Q: What chemical problem does this site on the DUF2460 domain-containing protein from Acetobacteraceae pose?

A: It is a patch of strands and loops where small residues such as glycine, alanine, serine and threonine mix with leucines and tyrosines. A partner has to cover greasy surface while accommodating hydroxyls and backbone groups that would otherwise bond to water. The structures, and every verdict on whether a change helps binding, are computed rather than measured.

Q: The target sequence is: MSFHEVRFPDSIAYGATGGPVWSTNVAAVSSGIEQRNQKWTAARHSYNVETGIKTLAHFSQVLAFFHARRGRLFGFRFKDWGDYSTAVSPEIAITANDQAIGTYTGAPLQIAKLYGDAEGSYMRTLRKIVAGTARVAVSGTETLSSGYYPWSVDLNTGLLSFTGSGLTLPTGLAITVGCEFDVPVRFDTDSLSGTYEGWRRLPIRNISIIELRF

The starting design, a helical minibinder, is: SNKELYERKGITPEEAYRIHMKHLRQLVEDHRSGKMPFEEFLKFHEGTIKVMEESGLDTREAKRMLEEVKREN

Backbone model:
Amino acid sequence: MSFHEVRFPDSIAYGATGGPVWSTNVAAVSSGIEQRNQKWTAARHSYNVETGIKTLAHFSQVLAFFHARRGRLFGFRFKDWGDYSTAVSPEIAITANDQAIGTYTGAPLQIAKLYGDAEGSYMRTLRKIVAGTARVAVSGTETLSSGYYPWSVDLNTGLLSFTGSGLTLPTGLAITVGCEFDVPVRFDTDSLSGTYEGWRRLPIRNISIIELRF
Amino acid sequence: SNKELYERKGITPEEAYRIHMKHLRQLVEDHRSGKMPFEEFLKFHEGTIKVMEESGLDTREAKRMLEEVKREN
């Protein structure tokens, strides 16, 4: 698979710009009345990372990272500092009760984040979980991964599995989760260029990354 | 969160009460049979009571069951 389990330098990611993108067909019919149709079932994130490059050392890190991924060839993890956790906002600590992901039926549960309001909602699948950040609750009470209801998370799919047997499986019970997550992305260019001008910030052209779909 | 999940699934408060009480009875049985340490039992039983309170469900029987097990330990 063309993916490297490495994160883009997160101090540089902090200065990046971008966010979610949707695709909507909009067509005018008679009398200028419009039809709007959703093209995608999920949003796709897009970012520009050149805005986070503040020093020659930062540029050197990005250059090395770009070569290691062979431009657009290998995907990687990216921390979206505006939306990297299951908490209601980035300044709030995650809890085991952040996101309700279903009742346990014996099958793995997909970790997801719910966005929206009473009129519309979107359940975002979270596939790239940050190691060591997942917290799980069974019927509202947090359980450790080695506790009475033992569990594990596949960091590359976002699937939560309960690993117990018989009475130590939370069959029929509500499951909630909290975690930090990365966006699976790739560079959206095979070229990287910039000019160093000594006393000034590097005038680096647009370095775009886009979310991968799986 | 539990209340919201059950509401999305169309589960009534009466059904939610039955689900919670079934879970509590199982916890008591697991503890009394020696399969569940008292500290784990206490954590989950008290946690379930808290969820029931947050959901506006009757907790009197759940609390009575908890006190009975506490006296045994």
């Amino acid at each position: 698979m063309s993916f490297h389990e490495v994160r883009f330098p997160d101090s540089i990611a902090y200065g990046a710009t971008g966010g979610p993108v949707w695709s909507t067909n909009v067509a005018a019919v008679s009398s200028g009345i419009e039809q709007r149709n959703q093209k995608w079932t999920a949003a796709r994130h897009s970012y520009n990372v050149e805005t986070g490059i503040k020093t020659l050392a930062h540029f050197s890190q990005v250059l090395a990272f770009f070569h290691a991924r062979r431009g657009r060839l290998f995907g990687f993890r990216f921390k979206d500092w505006g939306d990297y956790s299951t908490a209601v906002s980035p300044e709030i600590a995650i809890t085991a009760n952040d996101q309700a992901i279903g009742t346990y039926t014996g099958a793995p549960l997909q970790i997801a984040k719910l966005y929206g309001d009473a009129e519309g909602s979107y359940m975002r699948t979270l596939r790239k979980i940050v190691a060591g950040t997942a917290r799980v609750a069974v019927s509202g009470t947090e359980t450790l991964s080695s506790g009475y209801y033992p569990w594990s998370v596949d960091l590359n799919t976002g699937l939560l599995s309960f690993t117990g047997s018989g009475l130590t499986l939370p069959t029929g019970l509500a499951i909630t989760v909290g975690c930090e997550f990365d966006v699976p992305v790739r560079f959206d260019t095979d070229s990287l260029s910039g000019t160093y001008e000594g006393w000034r910030r590097l005038p680096i052209r647009n370095i775009s990354i886009i979310e991968l779909r799986f | 969160s539990n209340k919201e999940l059950y509401e999305r699934k169309g589960i009534t408060p009466e059904e939610a009460y039955r689900i919670h009480m079934k879970h509590l009875r199982q916890l008591v049985e697991d503890h009394r049979s020696g399969k569940m340490p008292f500290e784990e039992f206490l954590k989950f039983h008290e946690g379930t009571i808290k969820v029931m309170e947050e959901s506006g469900l009757d907790t009197r029987e759940a609390k009575r069951m908890l006190e009975e097990v506490k006296r045994e330990n």

How do I tell their residues apart?

A: The binder has 73 residues, and every higher number belongs to the target. Each trial is compared with the baseline, the best design up to that point.

Q: The first change is L27N. Leu27, in helix 2, only grazes the target's Tyr149. Is the variant predicted to enhance binding?

A: No, predicted binding falls, and the baseline stays. No reliable pose emerges. Leucine may support the binder's own helical packing, which polar asparagine would do poorly.

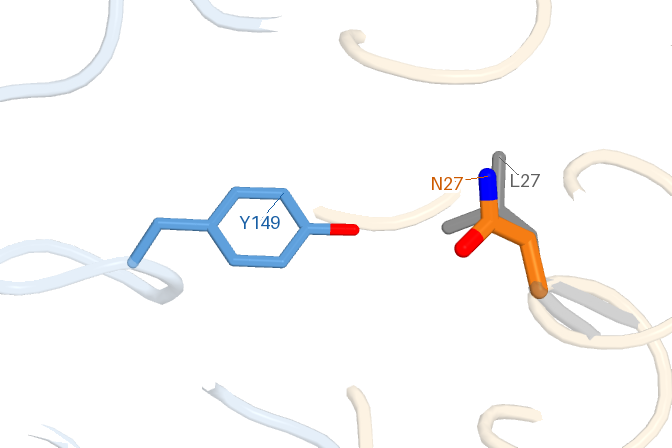
L27N near target Tyr149, with the variant laid onto the earlier pose; close-ups show the old side chain gray, the new one orange and target residues blue. Dashes in these pictures mark polar contacts in a single prediction; the text follows the consensus of the predictions, so the two can differ.

Q: Asn2, in helix 1, rests against Ser139. Is N2L a good or bad idea for binding?

A: Good: predicted affinity rises, and Leu2 joins the baseline. It keeps Ser139 and reaches Ala174, whose methyl group probably suits a nonpolar neighbour. Elsewhere, Val51 meets Gly140, while Lys9 loses its contact and hydrogen bond with Thr103.

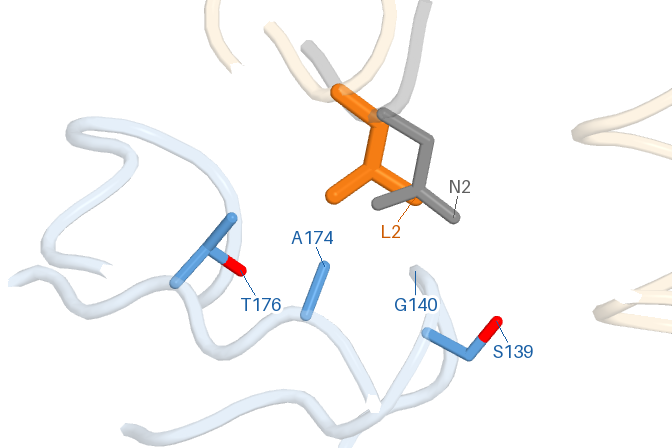
N2L with target Ser139, Gly140, Ala174 and Thr176.

Q: Lys9, in helix 1, now has no steady partner. I'm curious whether K9Q leaves the target more firmly bound in the model.

A: No, about as firmly, so the change is set aside. Gln9 hydrogen-bonds to Thr103, but Arg8 loses its bond to the Ala100 backbone. The two effects may cancel.

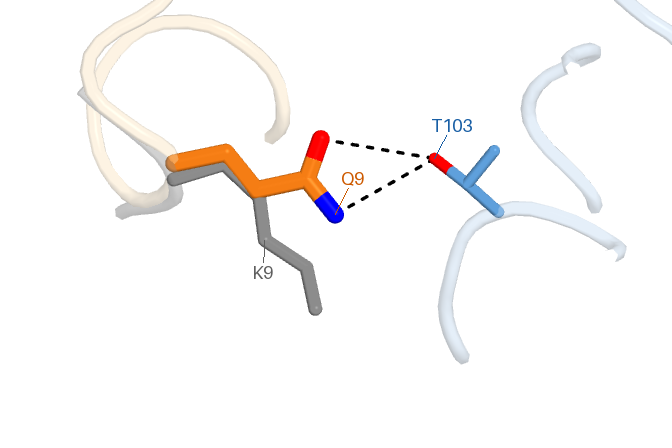
K9Q with target Thr103.

Q: Next come L5E and Q26R together. Leu5, in helix 1, covers Ala100, Gly102 and Ala174; Gln26, in helix 2, brushes Leu167. Is it correct that this variant outperforms the baseline?

A: No, it is predicted to underperform badly and is dropped. It has no dependable pose. Burying a glutamate against that small nonpolar patch could be costly, but the effect of Arg26 cannot be separated from it.

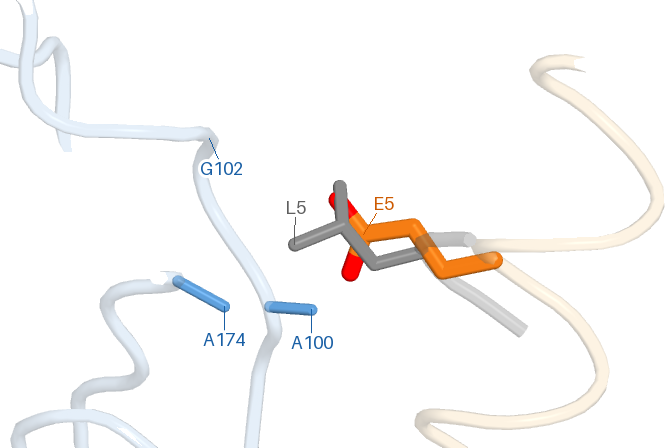
L5E, laid onto the earlier pose, with target Ala100, Gly102 and Ala174.

Q: Arg8, in helix 1, hydrogen-bonds to the Ala100 backbone. True or false: R8E binds less tightly in the model.

A: True, far less tightly, so Arg8 stays. The variant cannot be placed with confidence. Glutamate reverses the charge and cannot donate to a backbone carbonyl. The charge may matter more, since K9Q lost this bond without a net cost.

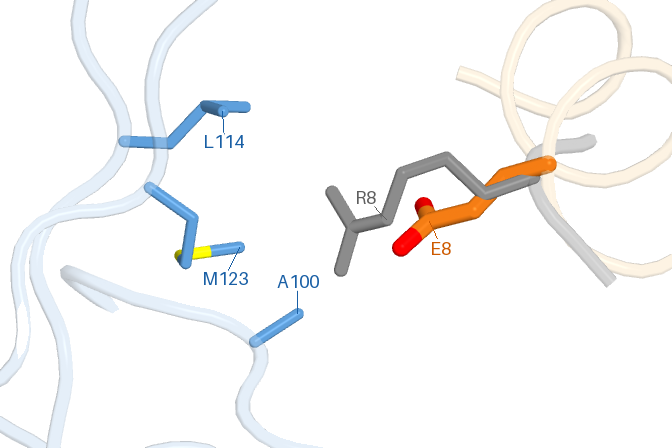
R8E, laid onto the earlier pose, with target Ala100, Leu114 and Met123.

Q: Leu2 lies against Ser139 and Ala174. Does L2S enhance predicted binding?

A: No, it reduces it sharply, and leucine stays. Ser2 hardly reaches either residue, and Val51 leaves Gly140. With asparagine also inferior, this position appears to favor nonpolar bulk.

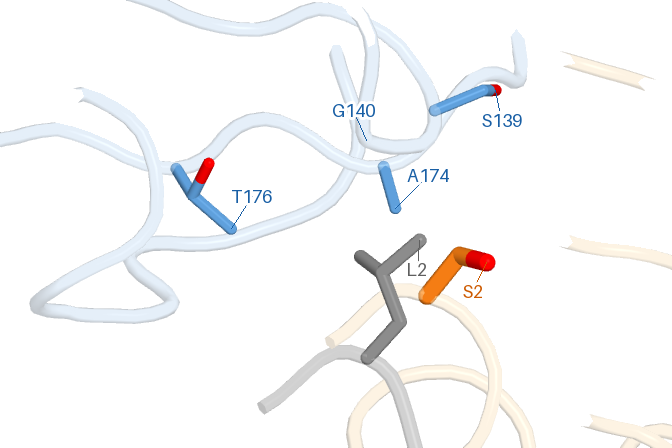
L2S with target Ser139, Gly140, Ala174 and Thr176.

Q: Now K9Q is paired with V51T. Lys9 still lacks a steady partner, and Val51, in helix 3, sits against Gly140. Good idea or bad?

A: Good: predicted affinity rises greatly, and both enter the baseline. Gln9 bonds to Thr103, while Thr51 contacts Ser139 and hydrogen-bonds to its backbone. Threonine has roughly valine's shape but adds a hydroxyl. Since K9Q alone was neutral, the gain points to Thr51, possibly in cooperation with Gln9.

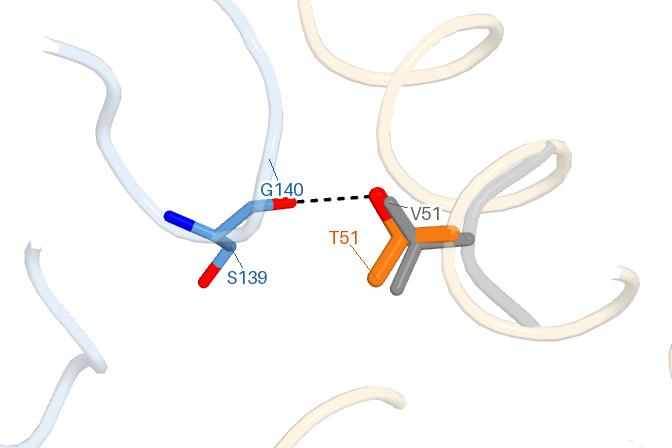
V51T with target Ser139 and Gly140.

Q: His20, in helix 2, makes only slight contact with Ser139. Would H20N leave the target more firmly held?

A: No, much less firmly in the prediction, so His20 stays. Asn20 skims Ser139 just as lightly, and Asp30 loses contact with Leu167. These small differences do not explain so large a fall.

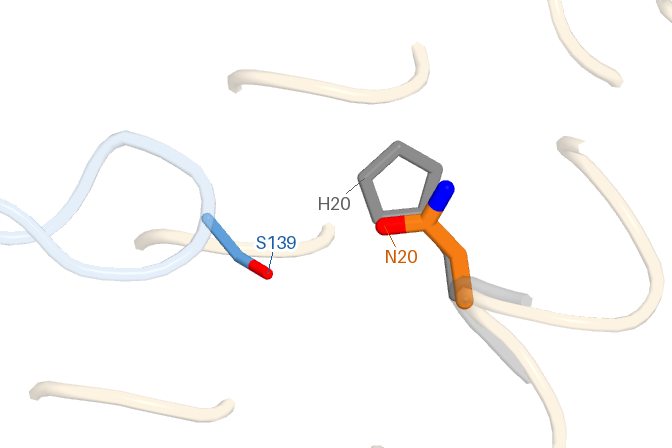
H20N with target Ser139.

Q: His23, in helix 2, hydrogen-bonds to Tyr149 and leans on Leu173. Is it correct that H23F outperforms the baseline?

A: Yes, its predicted binding is better, and Phe23 is carried forward. The hydrogen bond goes, but the ring nestles among Tyr149, Leu169, Pro170 and Leu173. In such greasy surroundings, wider nonpolar contact is probably worth more than one polar bond.

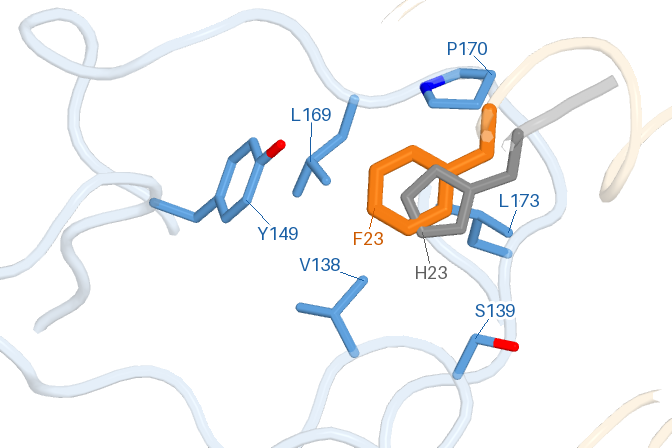
H23F with target Val138, Ser139, Tyr149, Leu169, Pro170 and Leu173.

Q: Take L27W with E40K. Leu27 grazes Tyr149, and Glu40, in helix 3, lies against Tyr148. True or false: the pair weakens modelled binding.

A: True, severely, and neither is kept. No trustworthy pose is found. Tryptophan may be too large, or the charge reversal may be unwelcome; this trial cannot distinguish them.

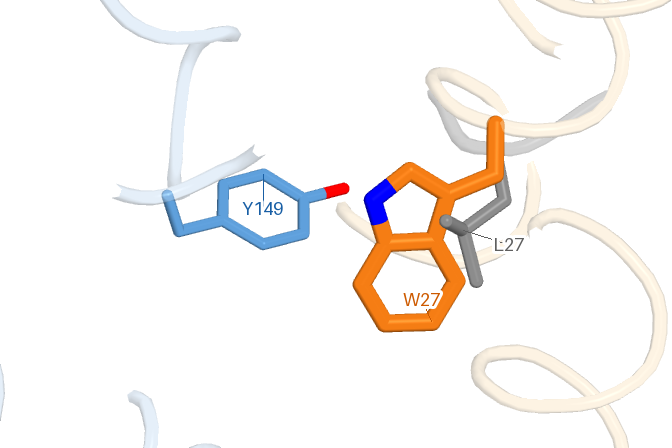
L27W, laid onto the earlier pose, with target Tyr149.

Q: What about I19T with K43M? Ile19, in helix 2, contacts Gly172 and Leu173; Lys43, in helix 3, contacts Thr141. Does predicted binding improve?

A: No, it drops steeply, and both are discarded. Thr19 keeps only Gly172, and Met43 just brushes Thr141 and Glu142. Tyr6 shifts from Thr103 to Ala174 and Gln26 meets Leu167, while Lys22 loses Pro170 and Phe23 loses Leu169. Helix 2 seems to sit less snugly, though either change could be responsible.

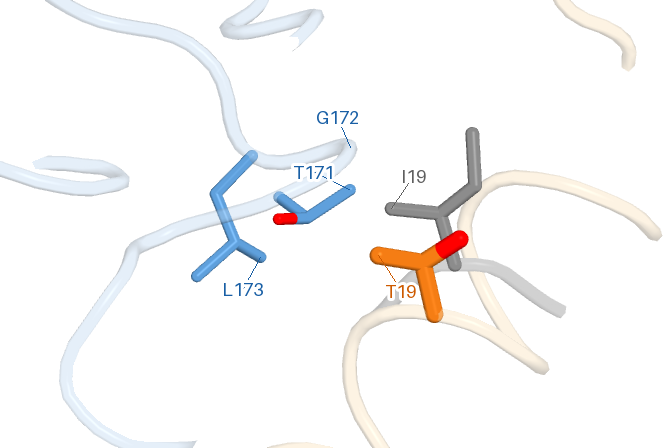
I19T with target Thr171, Gly172 and Leu173.

Q: Thr51 touches Ser139 and bonds to its backbone. Is going back with T51V a good or bad idea?

A: Bad: predicted binding falls a long way, so Thr51 stays. Valine returns to Gly140 without the hydrogen bond. Phe23 gains Ser139, but Tyr6 and Gln9 lose their packing with Thr103, and Ile19 loses Gly172. This isolates position 51 and suggests its hydroxyl helps seat the whole binder.

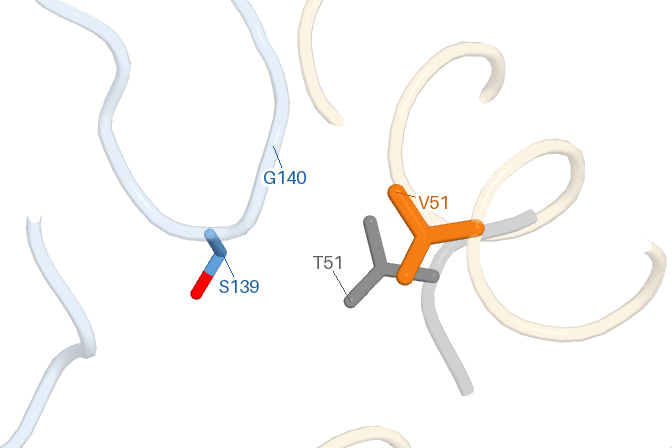
T51V with target Ser139 and Gly140.

Q: Ile11, in the loop after helix 1, lightly touches Thr103. I wonder whether I11V gives a firmer hold.

A: No, the predicted hold is about the same, and the baseline stands. Val11 has no steady target contact, and Gln9 no longer rests against Thr103. Trimming one carbon at the edge of the interface apparently costs little.

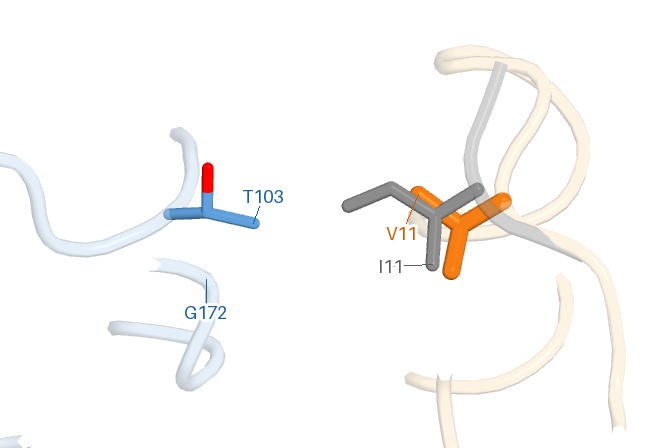
I11V with target Thr103 and Gly172.

Q: Ile19 sits against Gly172 and Leu173. Is it correct that I19H outperforms the baseline?

A: No, it is predicted to do far worse and is dropped. His19 finds no lasting partner, Tyr6 and Gln9 lose their packing with Thr103, and Phe23 loses Leu169. A flat, polar ring probably cannot fill the space that branched, nonpolar isoleucine does.

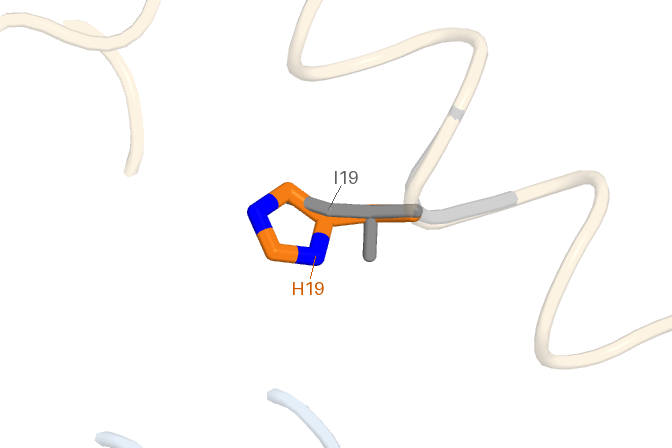
I19H, with the old binder laid onto the new pose and no target residue close enough to draw.

Q: Consider S1V with H20T. Ser1, at the binder's tip, grazes Ala100, and in this baseline His20 hydrogen-bonds to Ser139. True or false: modelled binding weakens.

A: True, so neither is adopted. Val1 gains Asn97 and Ala100, but Thr20 has no steady contact. Phe23 picks up Ser139, while packing is lost from Tyr6 and Gln9 to Thr103 and from Ile19 to Gly172. Losing histidine is a plausible cause, given H20N, but it is not isolated here.

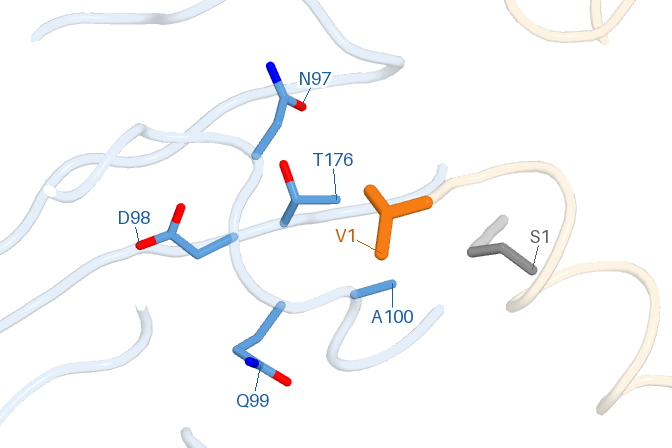
S1V with target Asn97, Asp98, Gln99, Ala100 and Thr176.

Q: Phe44, in helix 3, lies across Thr141, Thr143 and Tyr149. Does F44Q enhance predicted binding?

A: No, it reduces it greatly, and Phe44 stays. The model cannot settle on a pose. A flexible amide is probably a poor substitute for a broad ring covering threonine methyls and a tyrosine.

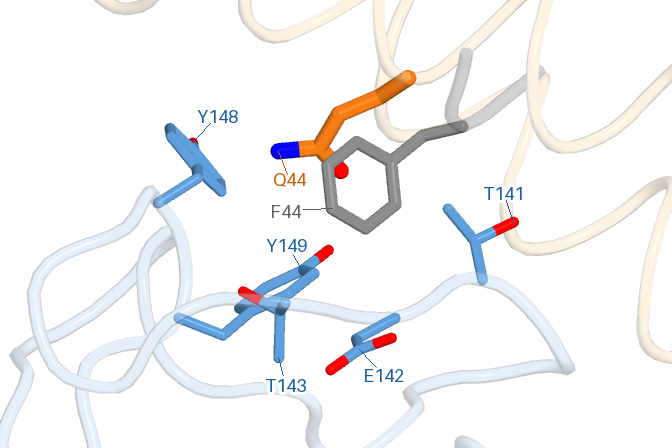
F44Q, laid onto the earlier pose, with target Thr141, Glu142, Thr143, Tyr148 and Tyr149.

Q: Ile19 still contacts Gly172 and Leu173. Is I19V a good or bad idea?

A: Bad: predicted affinity falls, though less than with histidine, and Ile19 stays. Val19 keeps both partners; Tyr6 gains Ala174, and Gln9 stops resting against Thr103. Valine preserves the nonpolar character, so isoleucine's extra carbon likely gives a fuller fit.

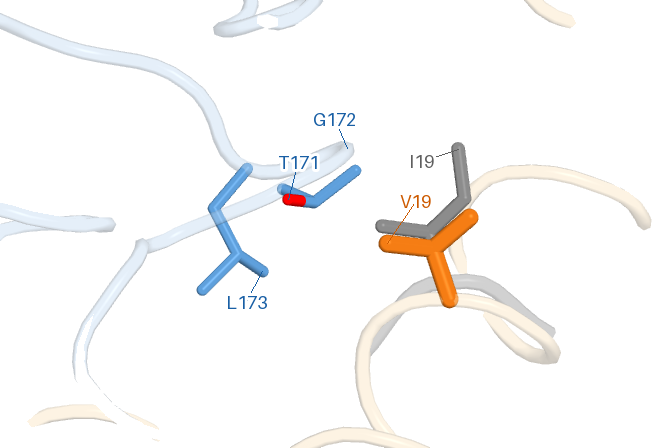
I19V with target Thr171, Gly172 and Leu173.

Q: Which design comes out best overall?

A: The one carrying N2L, K9Q, H23F and V51T. It is predicted to bind far better than the start, with a confidently modelled interface.

Its sequence is: SLKELYERQGITPEEAYRIHMKFLRQLVEDHRSGKMPFEEFLKFHEGTIKTMEESGLDTREAKRMLEEVKREN

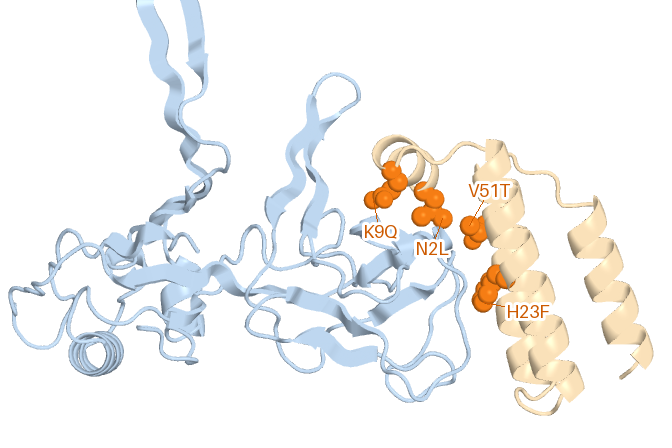
The whole final complex, with the target pale blue, the binder pale orange and side chains that differ from the start as orange spheres.

Q: So what does this target want from a binder?

A: The predictions favor well-fitted nonpolar side chains with a few precisely placed polar ones. In helix 1, that means Leu2 against the target's Ala174, with Leu5 alongside covering Ala100 and Gly102. In helix 2, Ile19 fits against Gly172 and Leu173, and Phe23 fills the space among Tyr149, Leu169, Pro170 and Leu173. In helix 3, Phe44 covers Thr141, Thr143 and Tyr149.

The best-supported polar feature is Thr51, bonding to the Ser139 backbone. His20, which also bonds to Ser139, is worth keeping, as is Arg8, although it has no steady contact in the final model. Position 9 accepted lysine or glutamine when tested alone, and position 11 accepts isoleucine or valine.

The predictions argue against polar replacements at 2, 19, 27 and 44, shrinking Ile19, putting an acid at 8, and removing the hydroxyl at 51. They also caution against treating a lightly touching residue as free to change: both Leu27 and His20 looked marginal, yet replacing either lowered predicted binding.